# A minibinder against the helices and loops of MxaH

The binder covered a mixed surface on MxaH, a protein from Hyphomicrobium, where charged side chains lay beside a tryptophan, methionines and glutamines. All structures were modelled, and every effect on binding came from a computed assessment of the interface, not from measurement.

Target sequence, possibly one domain of the protein: METGGNVLNDRLSFAVAARMSRRLSLLALSLIMGAAVSACSDEASDARNKAQTTTEAPAPHQVKWLDLGHQITPAQWLVSRREASLRPVDDADVQRVAARLDAAHGVYRESERMIANRSAQLSDMLAPLGIEESAISLLDDLTGIANDAGMTEGFGAVTQHYFNLRSAKLTREDALADLKARYSGKRS

Starting sequence of the 68-residue minibinder: MRIIYFDGIDDIYERYEIFFDVLVANGATPPLQYYEDDDDDDDVLILYDENTGTLYIFTSEGIEIYEN

The binder's first helix laid Y13, E17, F20, D21 and V24 against a target patch that included W65, R113 and M114. The following binder loop, P30 to Y34, ran across target R118, Q121 and Q160. Each trial added swaps, always in the binder, to the working design, the best one up to that point.

## The helix acids and the loop leucine

Trial 1 combined M1F, D21K and L32I. M1 had no steady contact, D21 hydrogen-bonded to target W65 and formed a salt bridge with R113, and L32 lay against target Q121, M125, T159 and Q160. The variant came out far behind in the prediction, with no reliable pose. Lysine facing an arginine probably turned attraction into repulsion, although the other swaps may have contributed.

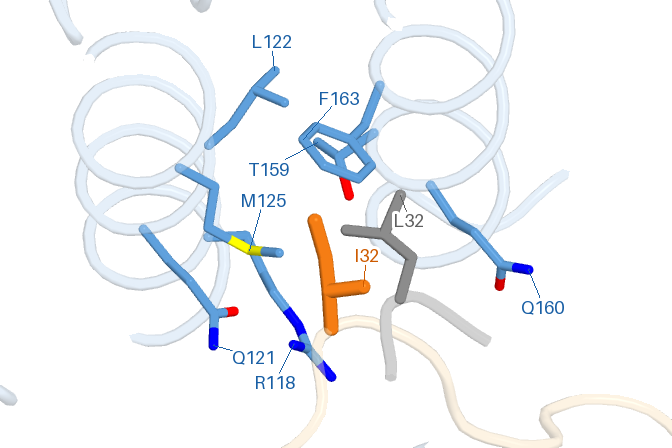
L32I near target Q121, M125, T159 and Q160, with the old side chain gray, the new one orange and target residues blue. In every panel, a dashed line is a polar contact in that particular model; the description keeps to bonds found in a majority of the models.

Trial 2 made I4L, D7F and L32N. Of the old residues, only L32 touched the target consistently. The result was far inferior by the score and could not be placed with confidence. A small polar amide may have been a poor substitute for leucine against target M125.

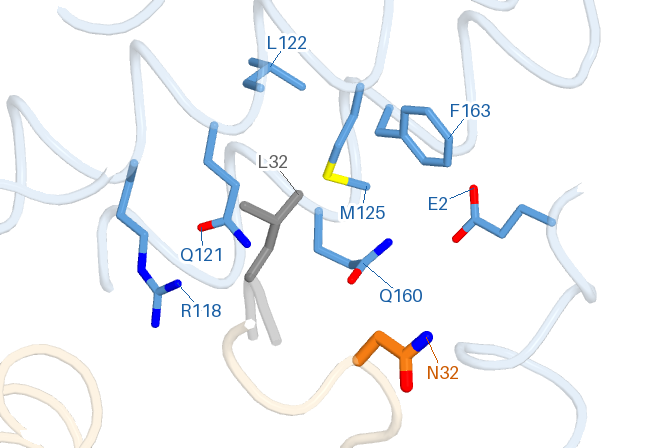
L32N, laid onto the earlier pose, near target Q121, M125 and Q160.

Trial 3 brought D21F, D38F and Y48R. D21 held its two polar links, D38 had no regular partner, and Y48 grazed target L12. This design fell far behind in the prediction, its position uncertain. Phenylalanine could replace neither of the aspartate's bonds, a plausible but unisolated cause.

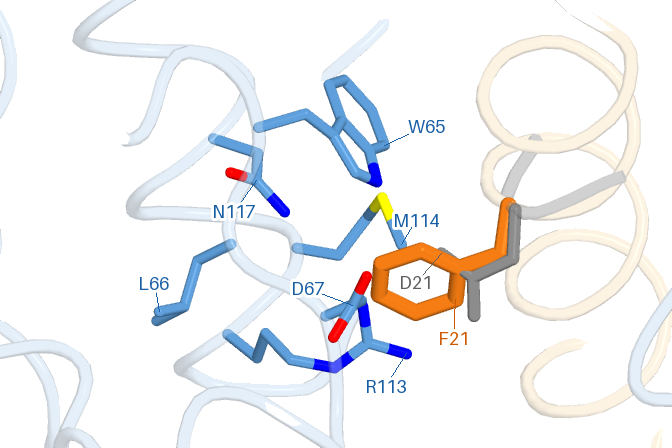
D21F, laid onto the earlier pose, near target W65 and R113.

In trial 4, E17L accompanied I4M and I46L, two strand positions without steady contacts. E17 hydrogen-bonded to target S111, including its backbone, paired with R113 and rested on M114. By the score the variant was far inferior, and no convincing pose emerged. Leucine might still have suited the methionine, but offered the serine and arginine nothing.

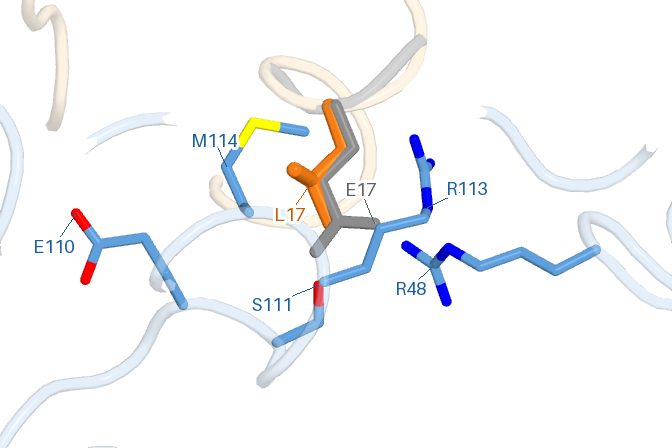
E17L, laid onto the earlier pose, near target S111, R113 and M114.

## The helix and the loop tyrosine

Trial 5 joined I4A, E17K and Y34F. I4 had no steady contact, E17 held its polar network, and Y34 hydrogen-bonded to target E110 while lying against E110, R118 and G156. The prediction put the variant far behind and left its placement unresolved. Charge reversal beside target R113 was a likely cause, though the missing tyrosine hydroxyl could not be judged separately.

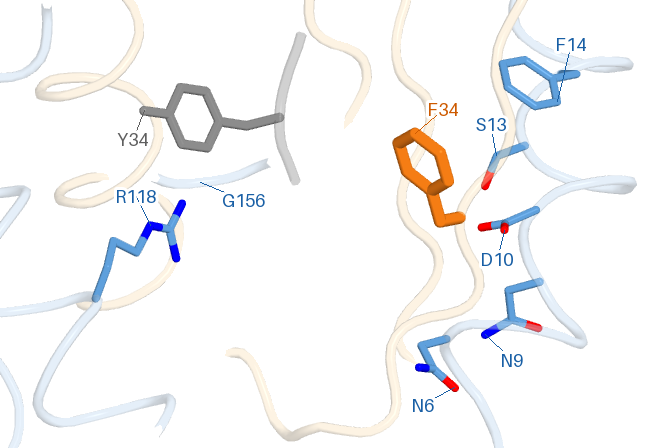
Y34F, laid onto the earlier pose, near target R118 and G156.

Trial 6 replaced the same two interface residues, through E17A and Y34L, and added E61D at a position with no lasting contact. It proved far inferior by the score, without a dependable pose. Alanine lacked both the reach and the charge of glutamate, so repulsion was probably not the only way to upset this site.

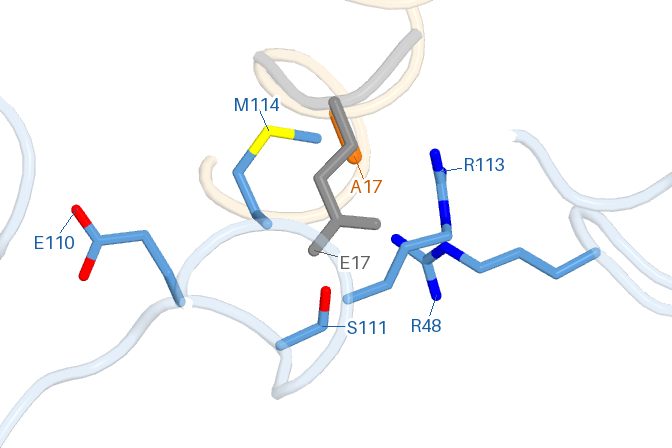
E17A, laid onto the earlier pose, near target S111, R113 and M114.

Trial 7 paired F20I with Y34R. The F20 ring lay against target W65, M114 and R118, and Y34 also reached R118. The pair came out behind in the prediction. In a shifted pose, I20 kept W65 and M114 but lost R118, while R34 only brushed target E110. Binder Q33 left target A157, and binder Y66 found target L29. Removing both rings from the arginine may have been costly, since aromatic faces pack well against its flat, charged end.

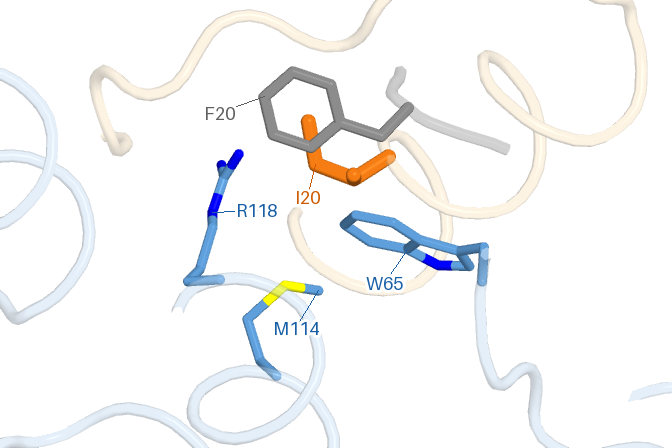
F20I beside target W65, M114 and R118.

## The periphery and the helix acids

Trial 8 made I4Y in the first strand and D37N in a loop, where neither old residue had a steady partner. The design was far inferior by the score and had no trustworthy pose. Contacts did not explain this, though a bulky tyrosine might have disturbed the binder's own fold.

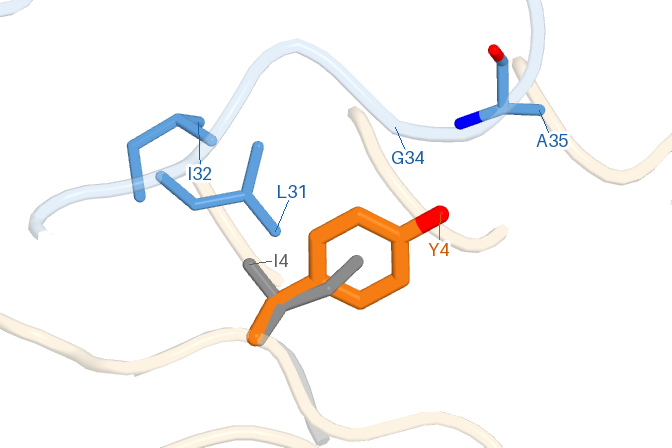
I4Y, laid onto the earlier pose, near target L31, I32, G34 and A35.

Trial 9 made D7N and N51D, at two loop positions that also lacked steady contacts. This variant came out ahead in the prediction and became the working design. The binder adopted a different pose, yet neither new residue engaged the target. The swaps moved one negative charge within the binder, and any benefit was presumably indirect.

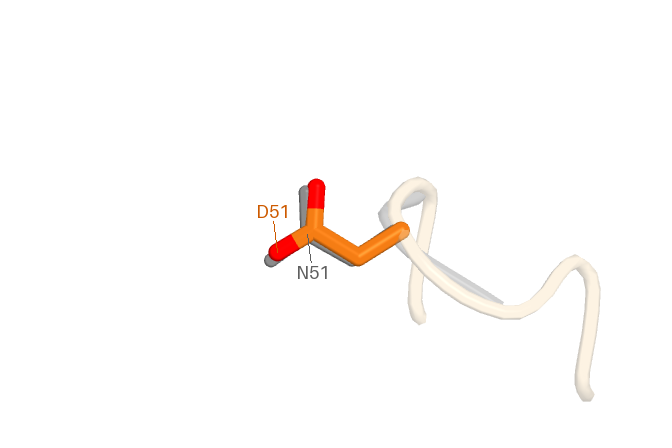
N51D, with the old binder laid onto the new pose and no target residue close enough to draw.

Trial 10 combined D21N, D37Q and D40N. D21 still bound target W65 and R113, whereas the two loop aspartates had no regular partners. The variant landed far behind in the prediction, with no credible placement. Asparagine preserved the shape of D21 but could not form a salt bridge, suggesting that charge mattered, although three acids disappeared together.

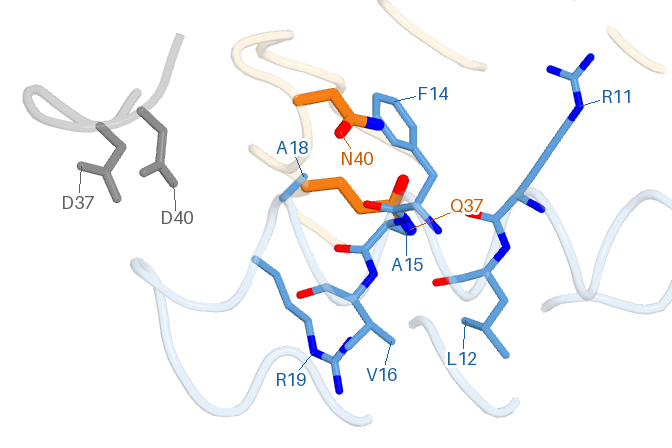
D37Q and D40N, laid onto the earlier pose, near target R11, A15 and R19.

Trial 11 introduced E17N, E64K and E67D. E17 engaged target S111, R113 and M114, E64 in the fourth strand by then formed a salt bridge with target R11, and E67 had no steady contact. The score marked this design as far inferior. The pose shifted, and N17 retained S111 and M114, but both salt bridges vanished. Hydrogen bonding apparently could not make up for those lost charge pairs.

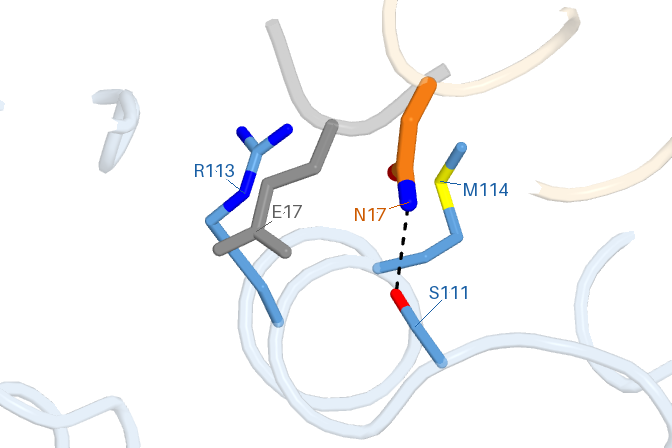
E17N beside target S111, R113 and M114.

## The loop and the helix face

Trial 12 made A25K, L32W and Q33G. A25 had no steady contact, L32 kept its four packing partners and had a backbone hydrogen bond to target R118, and Q33 lay on target A157 and Q160. The variant was about level in the prediction and was not adopted. As the pose shifted, W32 added target L122 and F163 but lost the backbone bond, G33 made only glancing contacts, and K25 made no steady ones. Binder F20 gained target N117 and binder Y35 bonded to target Q160, while D21 lost its bond to W65. Gains and losses may have cancelled.

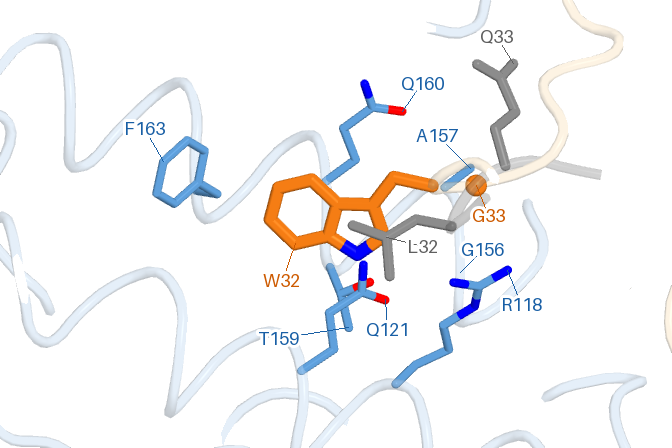
L32W and Q33G near target R118, Q121, A157, Q160 and F163.

Trial 13 combined V22T, Y34F and Y56F. Only Y34 had a steady partner, by then just target E110, which it packed against and hydrogen-bonded. The design was superior by the score, and all three swaps were carried forward. The pose shifted and none of the new residues held a contact, leaving the gain unexplained. The bond to E110 was evidently dispensable here, which cast more suspicion on E17K in trial 5.

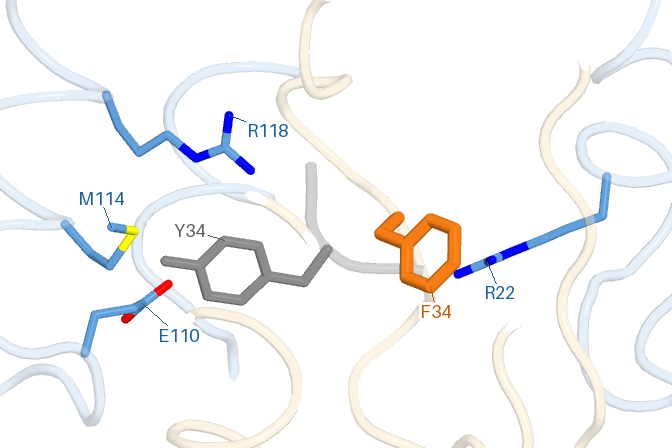
Y34F near target E110, M114 and R118.

Trial 14 brought D21Y, V24Y and D37H. D21 linked target W65 and R113, V24 rested on W65, and D37 had no stable partner. The variant came out far behind in the prediction, lacking a well-defined pose. Two large rings may have crowded the tryptophan, and the acid facing R113 was again gone.

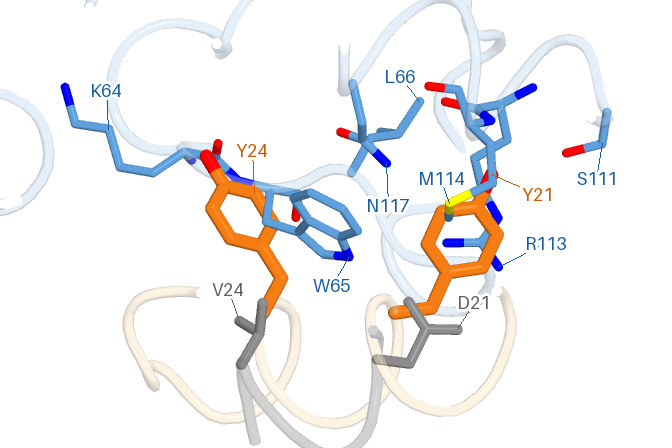
D21Y and V24Y, laid onto the earlier pose, near target W65 and R113.

## The second strand and the helix phenylalanine

Trial 15 made Y16K, I46P and I63V. I46, in the second strand, just brushed target S25, and the other two had no steady contacts. The prediction placed this variant ahead, making it the working design. In a shifted pose, P46 settled against target A15 and V16, while K16 and V63 stayed unengaged. Proline's compact nonpolar ring may have suited those small side chains, though it was not tested alone. The gain came despite binder E36 approaching the like-charged target E153.

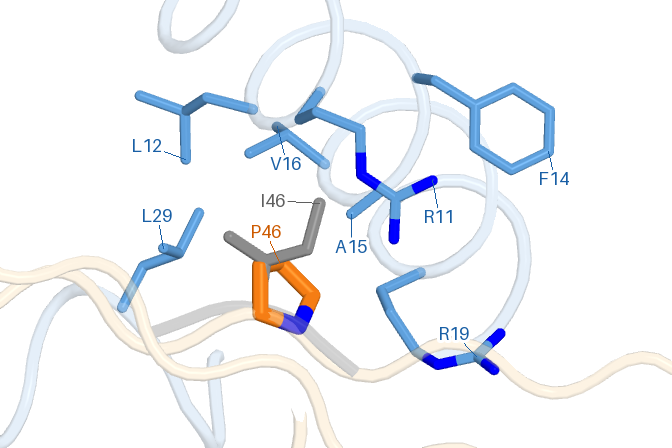
I46P beside target A15 and V16.

Trial 16 joined F20T, P31A and Y35F. F20 lay on target W65 and R118, the P31 backbone hydrogen-bonded to R118, and Y35 grazed target R19. The outcome was far inferior by the score. With the pose shifted, T20 touched W65 and M114 but not R118, A31 kept the backbone bond, and F35 held no contact. Binder Y13 lost target G154, and the E36–E153 approach disappeared. As in trial 7, losing the ring against R118 was a likely cost, possibly compounded by a more flexible loop.

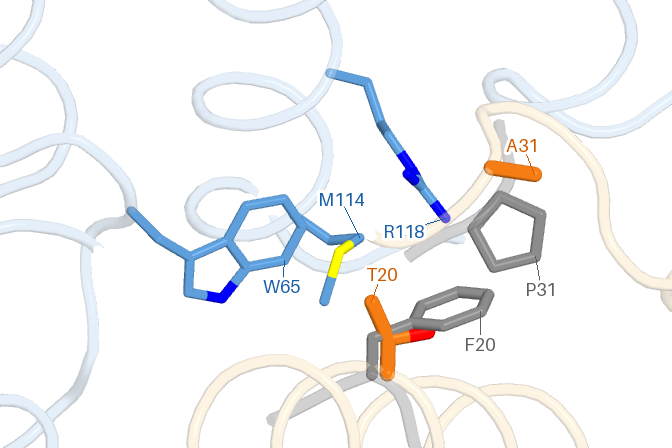
F20T near target W65, M114 and R118, with the old binder laid onto the new pose.

## What the target wants

The best design came from trial 15 and carried D7N, Y16K, V22T, Y34F, I46P, N51D, Y56F and I63V. It was far superior to the start by the score, with a confidently predicted interface.

Its sequence: MRIIYFNGIDDIYERKEIFFDTLVANGATPPLQFYEDDDDDDDVLPLYDEDTGTLFIFTSEGVEIYEN

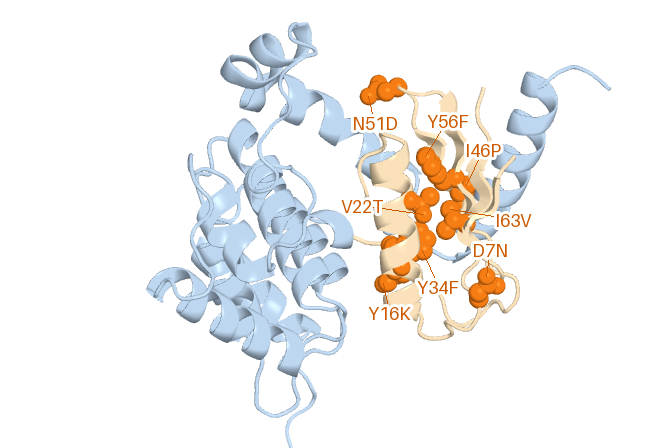
The whole final complex, with the target pale blue, the binder pale orange and side chains that differ from the start as orange spheres.

The predictions favored acids at binder positions 17 and 21, both facing target R113 and hydrogen-bonding to S111 and W65 respectively. They also favored an aromatic ring at 20 against target W65 and R118, with binder V24 and P30 flanking the tryptophan. Binder Y13 covered target R109, E110 and G154.

In the binder loop, the backbone bonded to target R118 and Q121, and leucine at 32 fitted against M125 and its neighbors, where tryptophan was tolerated without net gain. Position 34 needed no hydroxyl, and the favored design had proline at 46 against target A15 and V16.

The predictions argued against neutralizing or reversing either helix acid, shrinking F20, or putting a small polar residue at 32. Every variant altering binder I4 or D37 also fell far behind, so a lack of contacts did not guarantee a safe swap. Because swaps always came in groups, these preferences remained inferences about predicted binding.